The surface covered by the binder on thioredoxin-dependent peroxiredoxin centres on a loop in which two glycines lead into a hydrophobic run of leucines, a tryptophan and a phenylalanine. Around it lie other loops and short stretches of helix, rich in lysine and arginine. The binder is an antibody Fv. All structures and binding effects described here come from computation, and none from measurement.

Target sequence: MDLKIGDPAPDFSLQDETGKLRQLSKFKGKKVALYFYPKDNTRGCTSQACSFRDGYQQLQENGITVLGISYDSPESHRQFKEKHHLPFTLLSAEDKQVAKTYGAYGGLLWFLMPKRYTYLIDENGIVIEILKKVNVDRQAEEVLGVFKKNDSE

Starting Fv: VH: QVQLVQSGAEVRKPGASVTVSCKTSGYTFTEYNIVWVRQAPGQGLEWMGVITLKKGLTYFAQKFKGRVTLTRDTSTSTVFMELSSLRSDDTAIYYCARLLLKIDEDKFELGLDFWGQGTLVTVSS VL: DIVMTQSPLSLPVTPGEAASISCRSSQSLLDIDGYNYLDWYLQKPGQSPQLLIYLASNRYTGVPHRFSGSGSGTEFTLKISRVEAEDVGVYYCMQSNGDLTFGQGTKVEIK

Co-folded model of the target and the binder:
Amino acid sequence: MDLKIGDPAPDFSLQDETGKLRQLSKFKGKKVALYFYPKDNTRGCTSQACSFRDGYQQLQENGITVLGISYDSPESHRQFKEKHHLPFTLLSAEDKQVAKTYGAYGGLLWFLMPKRYTYLIDENGIVIEILKKVNVDRQAEEVLGVFKKNDSE
Amino acid sequence: QVQLVQSGAEVRKPGASVTVSCKTSGYTFTEYNIVWVRQAPGQGLEWMGVITLKKGLTYFAQKFKGRVTLTRDTSTSTVFMELSSLRSDDTAIYYCARLLLKIDEDKFELGLDFWGQGTLVTVSS
Amino acid sequence: DIVMTQSPLSLPVTPGEAASISCRSSQSLLDIDGYNYLDWYLQKPGQSPQLLIYLASNRYTGVPHRFSGSGSGTEFTLKISRVEAEDVGVYYCMQSNGDLTFGQGTKVEIK
Repeated sequence: MDLKIGDPAPDFSLQDETGKLRQLSKFKGKKVALYFYPKDNTRGCTSQACSFRDGYQQLQENGITVLGISYDSPESHRQFKEKHHLPFTLLSAEDKQVAKTYGAYGGLLWFLMPKRYTYLIDENGIVIEILKKVNVDRQAEEVLGVFKKNDSE
Repeated sequence: QVQLVQSGAEVRKPGASVTVSCKTSGYTFTEYNIVWVRQAPGQGLEWMGVITLKKGLTYFAQKFKGRVTLTRDTSTSTVFMELSSLRSDDTAIYYCARLLLKIDEDKFELGLDFWGQGTLVTVSS
Repeated sequence: DIVMTQSPLSLPVTPGEAASISCRSSQSLLDIDGYNYLDWYLQKPGQSPQLLIYLASNRYTGVPHRFSGSGSGTEFTLKISRVEAEDVGVYYCMQSNGDLTFGQGTKVEIK
């Protein structure tokens, strides 16, 4: 069953870059940009993460929390975060189940790495947008625009 | 020198199972994954599935789900493919192949870079 | 599944001639990361397939420079600038943007 706009975001518990478990439902009350990406330290994934970094202050001012998910280990995430000064949480989905549940999955390559999909989740834990064709250089702007439009409705 | 050496030809009756082994050498077993591809006589290539060798996770082509099992033995650097409930149209040469997947900031390499010699499985009454 | 369609299916050539093989996919193989997930393989008579080209245009290590790949999206071409006797066999394109699927093969023979 494909996840759709208006569905509750499926819950999960995943280790962050420090090894600490983070549960998605504990972020209720906040807007969440949950983005899946293929692999730490690749060109596209670095650009995407840096876009979120460069726009992070404005996202925070609008109550938006960023969570990145890949199949990389907590240690790889820690190094990636440190190398690029990323101010947001990176989550390790090493068993691939969360990507499958969200639909950032499919085919052999995308069994080995998650698809680059971004799920925007409101304060009530409801998916308000699914971005499947993201602009890795300007993703913070894309995310902010969606949440601002949603707020005006 | 990377090598993938497969077990010998097999003959089976319909309804039986067969296991094909694939012994690897010349590289660190757990650093690459193994895919299985088959080729019916005079036909093209058909992907069956993949096994990750570090954690043993598997992903199968839909056509083969429920009939194929992939396992590995890290102590012998060997991968096993078992195909059950055999039919005459399962007659084919079965290949194991190493999946090259190397990604960093400057390089992206992807492909089935080393193949076993193939194992003929014949299913006949 | 993404369907891969090759043409021609049979390609007789004279040694020294150029050869060109086309491969079309039912869906784009160009991902947002800028890569086309398309490989070319050669299966010589009686042998296992061997990798020639990966990600549409990159020659695998040790592959002669007479082999080149091009194309993007849904249409791809393998070119052999000057066919040699050792190039006979069946050429397959394969996509890896979904579950792996191969084209039907193009049999290259010396006429």

Numbering is sequential along each chain rather than by an antibody scheme. Binder residues carry VH or VL, and the rest belong to the target. At the start, CDR-H2 and CDR-L3 hold the hydrophobic loop around Leu108 and Phe111, CDR-H3 reaches across to Asn41 and Lys83, and CDR-L1 meets Trp110 and Arg116. Each variant is made from the current lead, initially the starting Fv, and its mutations are kept only if it is superior.

The first variant, VH L57I/Y59L with VL G98Y, is inferior by the score. In CDR-H2, VH Tyr59 lies against Tyr105, Gly107, Leu108 and Phe111 and hydrogen-bonds to the Gly107 backbone, whereas leucine reaches only Phe111. VH Ile57 loses touch with Lys96. VL Tyr98 keeps the backbone bond to Leu108, but neighbouring VL Asp99 loses its bond to Gly107. A weaker predicted hold on the glycine end of the loop may be the cause.

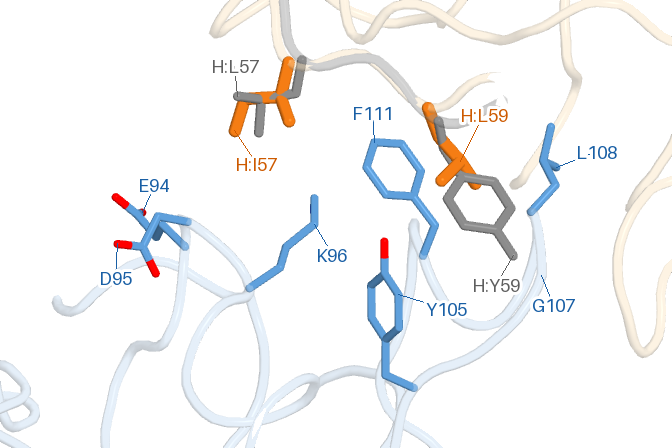
VH Y59L/L57I beside Lys96, Tyr105, Gly107 and Phe111, with old side chains gray, new ones orange and target residues blue. Dashes in these pictures mark polar contacts in a single prediction; only those that persist from model to model count as bonds in the text.

VH L57E alone is superior by the score and becomes the current lead. Leucine at this CDR-H2 position merely rests against Lys96 and Phe111. Glutamate keeps the Phe111 contact and forms a salt bridge with Lys96, so the gain probably comes from giving the lysine a charged partner.

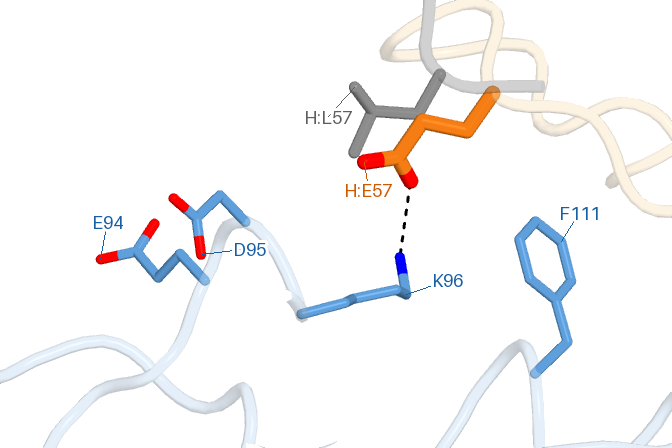
VH L57E with Glu94, Asp95, Lys96 and Phe111.

Combining VH E105L with VL D33Y/D99E gives a far inferior score. In CDR-H3, VH Glu105 makes a backbone bond with Asn41, a hydrogen bond to Thr46 and a salt bridge with Lys83; leucine holds no lasting contact at all. VL Glu99 loses the bond to Gly107, and VL Tyr33 only grazes the target. The loss of the glutamate's polar network is the likeliest explanation, though it is not tested alone.

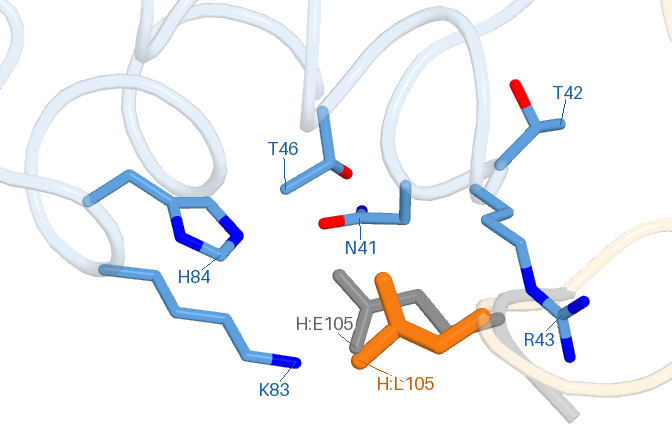
VH E105L with Asn41, Thr42, Thr46 and Lys83.

By the score, VH N33P is inferior. In CDR-H1, proline sits against Leu112, which the asparagine only brushes, and nearby contacts reshuffle. These changes do not explain the result, although proline may constrain the backbone unfavorably.

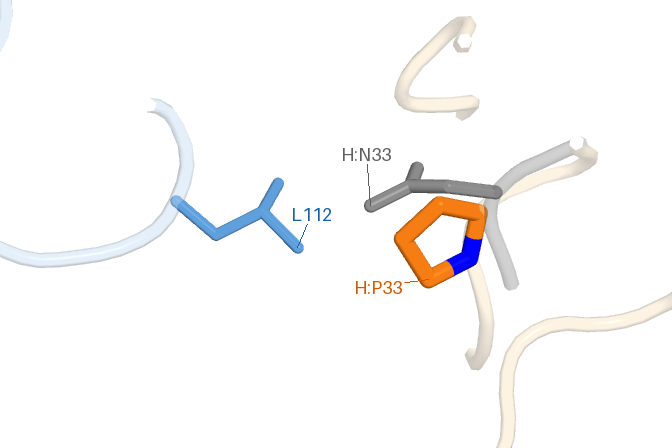
VH N33P next to the target's Leu112.

The variant VH E57F/I103E with VL D33N is far inferior by the score. VH Phe57 keeps the Phe111 contact but cannot form the salt bridge with Lys96. In CDR-H3, VH Glu103 meets Thr42 just as isoleucine does, while VL Asn33 loses a faint contact with Arg116 and VL Ile32 also leaves that arginine. The missing bridge plausibly contributes, as does the removal of two acids near basic residues.

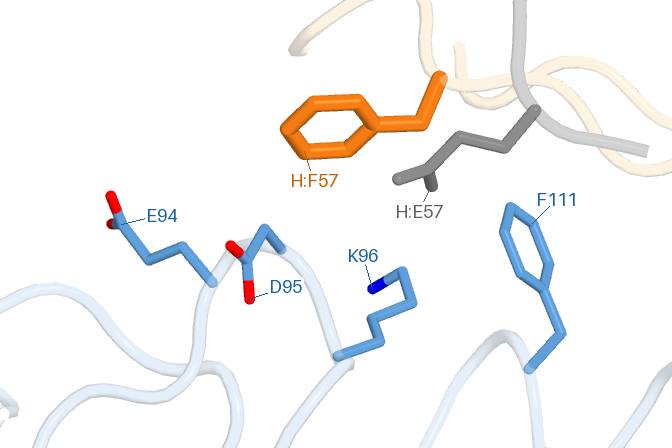
VH E57F with Glu94, Asp95, Lys96 and Phe111.

VH I103K with VL I32G/D99V also proves far inferior. VH Lys103 only skims Pro38 and Thr42. In CDR-L1, glycine removes the side chain that lay against Arg116 and Lys133, and VL Val99 cannot make the aspartate's bond to Gly107. All three positions lose contact, and the added positive charge probably suits this basic surface poorly.

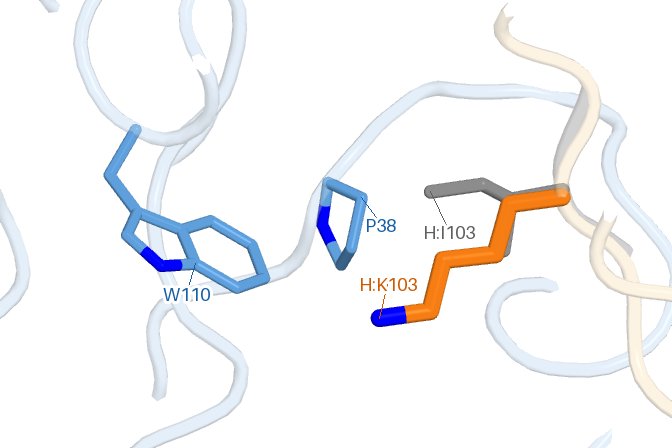
VH I103K near Pro38 and Trp110, with the old binder laid onto the new pose.

The single mutation VL G98R leaves the design far inferior by the score. In CDR-L3, VL Gly98 makes a backbone-to-backbone hydrogen bond with Leu108. Arginine loses that bond and brings its charge close to Lys115, suggesting a penalty from both poor fit and repulsion.

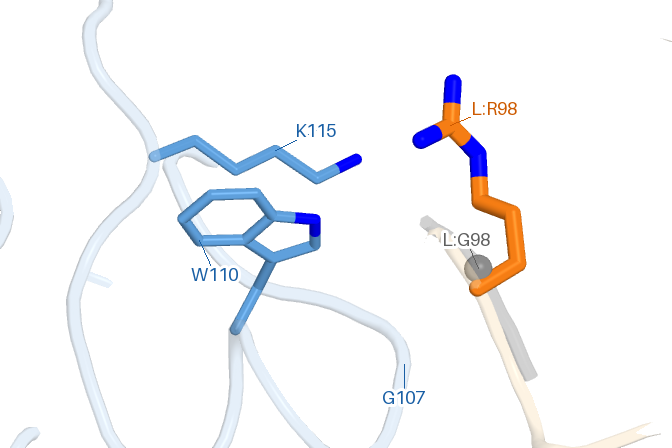
VL G98R with Gly107, Trp110 and Lys115.

At the same position, VL G98T is inferior by the score. The backbone bond to Leu108 survives, but VL Asp99 loses its bond to Gly107, as it does beside tyrosine. Since even a small, uncharged side chain carries a cost, this turn seems to need glycine's compactness or backbone freedom.

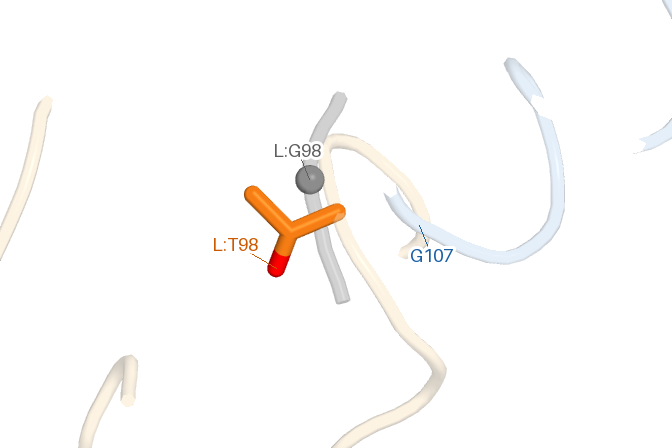
VL G98T next to Gly107.

VL L30V/I32T/N97D is superior by the score, and all three mutations pass into the current lead. In CDR-L1, VL Thr32 hydrogen-bonds to Arg116, where isoleucine offers only a nonpolar surface, and it lies against Lys133 and Val134. In CDR-L3, VL Asp97 keeps the backbone bond to Trp110 and adds a second hydrogen bond to that residue. VL position 30 makes no stable contact before or after. The two new bonds are the probable source of the gain, but their shares cannot be separated.

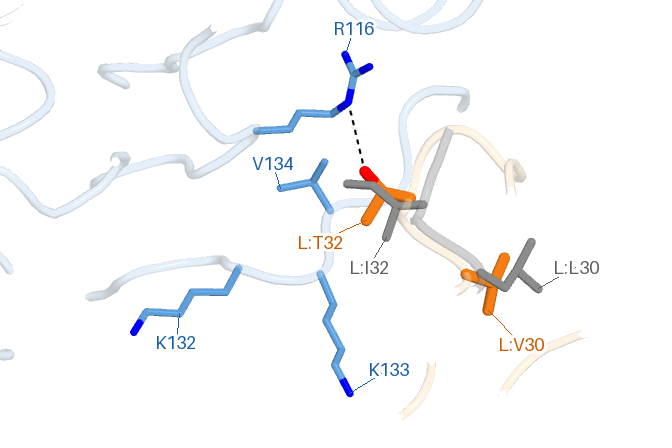
VL I32T/L30V with Arg116, Lys132, Lys133 and Val134.

An inferior score follows from VH T58H/I103R with VL G98Q. VH Arg103 adds contact with Lys39 but sits near the like charge of Arg116, and VH Glu105 loses its bond to Thr46. VL Gln98 gives up the backbone bond to Leu108, while VH position 58 remains marginal. New CDR-L1 contacts with Arg43 apparently fail to compensate.

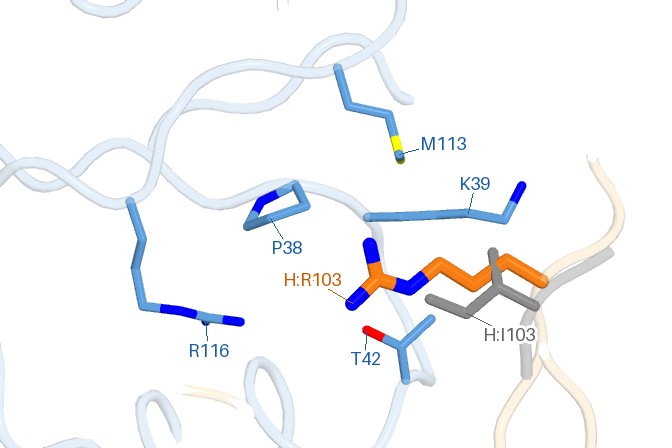
VH I103R with Lys39, Thr42, Met113 and Arg116.

With VH E57Y/Y59W and VL Y37M, the design is far inferior by the score. VH Tyr57 touches Asp95, Lys96 and Phe111 but forfeits the salt bridge. VH Trp59 keeps Tyr105 and Phe111 while losing both glycines and the hydrogen bond. In CDR-L1, VL Met37 holds Leu109 but not Trp110, and VL Asp97 loses its second bond. Larger rings appear to be poor substitutes for well-placed polar groups.

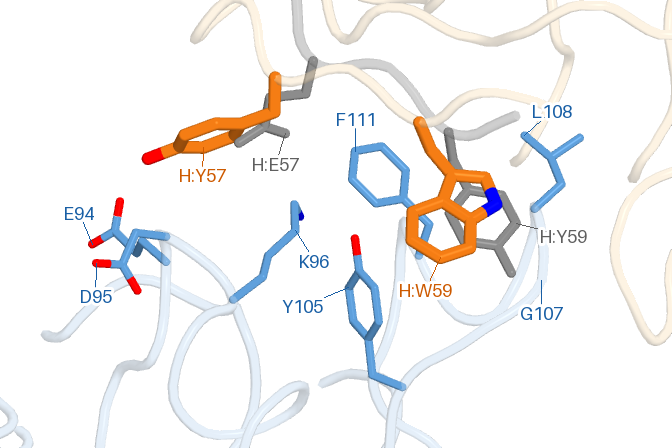
VH Y59W/E57Y with Asp95, Lys96, Tyr105, Gly107 and Phe111.

The score places VL T32R/D97I/D99V as far inferior. VL Arg32 bonds to the Val134 backbone, but gives up the bond to Arg116 and brings positive charge beside Lys133. VL Ile97 keeps only the backbone bond to Trp110, and VL position 99 remains in faint contact. Both recently acquired hydrogen bonds are gone, which supports the inference that they matter.

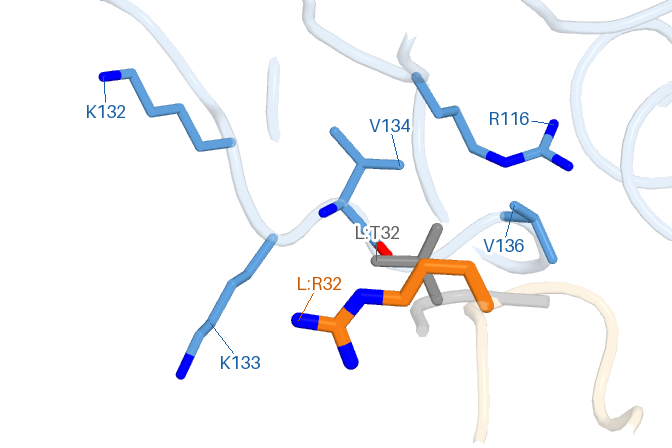
VL T32R with Arg116, Lys133, Val134 and Val136.

VH I103E/L112F with VL L100G is superior by the score and takes over as the current lead. In CDR-H3, VH Phe112 reaches Leu108, where the leucine had no stable contact, while VL Gly100 in CDR-L3 largely withdraws from that same residue. The ring may be using the space vacated. VH Glu103 keeps the Thr42 contact without a salt bridge, so any benefit may be longer-range attraction to nearby basic residues. It also appeared in a far inferior variant, and no mutation here can be credited alone.

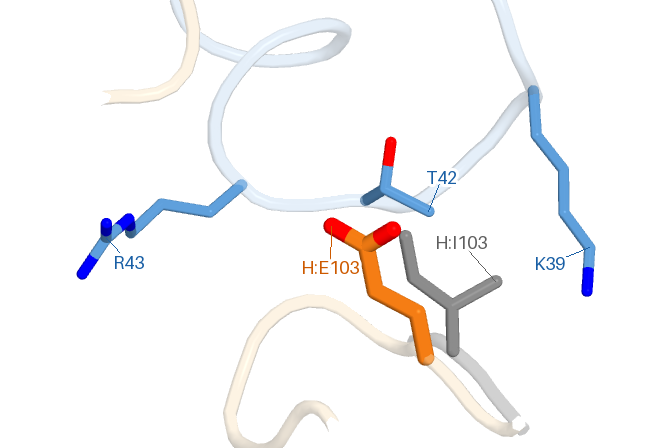
VH I103E with Lys39, Thr42 and Arg43.

For VH Y59R with VL D33G/D99A, the score is far inferior. VH Arg59 keeps Gly106 and Phe111 but loses Tyr105 and the bond to Gly107. VL Gly33 preserves a backbone bond to Arg43 and VL Ala99 changes little, though VL Thr32 loses its bond to Arg116. Losing the tyrosine and shifting the charge in the positive direction at three positions may both contribute.

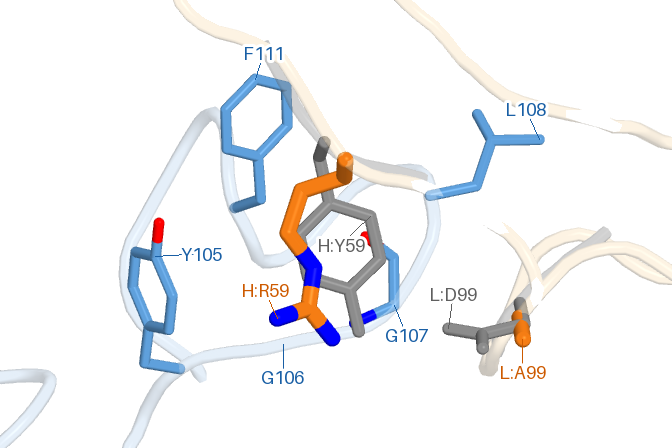
VH Y59R and VL D99A with Tyr105, Gly106, Gly107, Leu108 and Phe111.

VH E103L/F112L with VL G100L comes out inferior by the score. VH Leu103 gains contact with Lys39 and Met113, including a backbone bond to the lysine. VH Leu112 leaves Leu108 and VL Leu100 returns to it, while VL Tyr35 and VL Ser96 lose Arg43 and Leu109. The added contacts do not seem to make up for the acid and the phenylalanine–glycine pair.

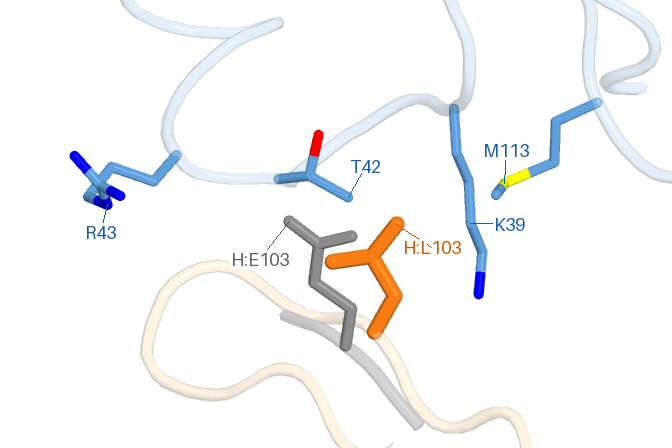
VH E103L with Lys39, Thr42, Arg43 and Met113.

The best design overall carries VH L57E/I103E/L112F and VL L30V/I32T/N97D/L100G. It is far superior to the start by the score, and its interface is predicted with confidence.

Final Fv: VH: QVQLVQSGAEVRKPGASVTVSCKTSGYTFTEYNIVWVRQAPGQGLEWMGVITLKKGETYFAQKFKGRVTLTRDTSTSTVFMELSSLRSDDTAIYYCARLLLKEDEDKFELGFDFWGQGTLVTVSS VL: DIVMTQSPLSLPVTPGEAASISCRSSQSLVDTDGYNYLDWYLQKPGQSPQLLIYLASNRYTGVPHRFSGSGSGTEFTLKISRVEAEDVGVYYCMQSDGDGTFGQGTKVEIK

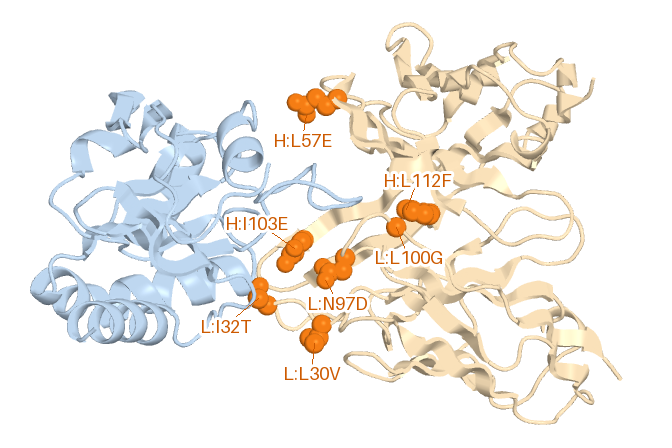
The final complex, with the target pale blue, the binder pale orange and side chains that differ from the start as orange spheres.

The predictions favor a binder that covers the hydrophobic loop and hydrogen-bonds along its backbone. That means tyrosine at VH 59 against Gly107 and Phe111, glycine at VL 98 beside Leu108, and aspartate at VL 97 and tyrosine at VL 37 for Trp110. Phenylalanine at VH 112, with glycine at VL 100, appears to suit Leu108. On the basic rim they favor acidic or polar partners: glutamate at VH 57 for Lys96, glutamate at VH 105 for Thr46 and Lys83, threonine at VL 32 for Arg116 and, less certainly, glutamate at VH 103. Only VH 57 and VL 98 among these are supported by single mutations. The predictions disfavor added lysine or arginine, any of the side chains tried at VL 98, proline at VH 33, and hydrophobic bulk in place of a salt bridge or hydrogen bond.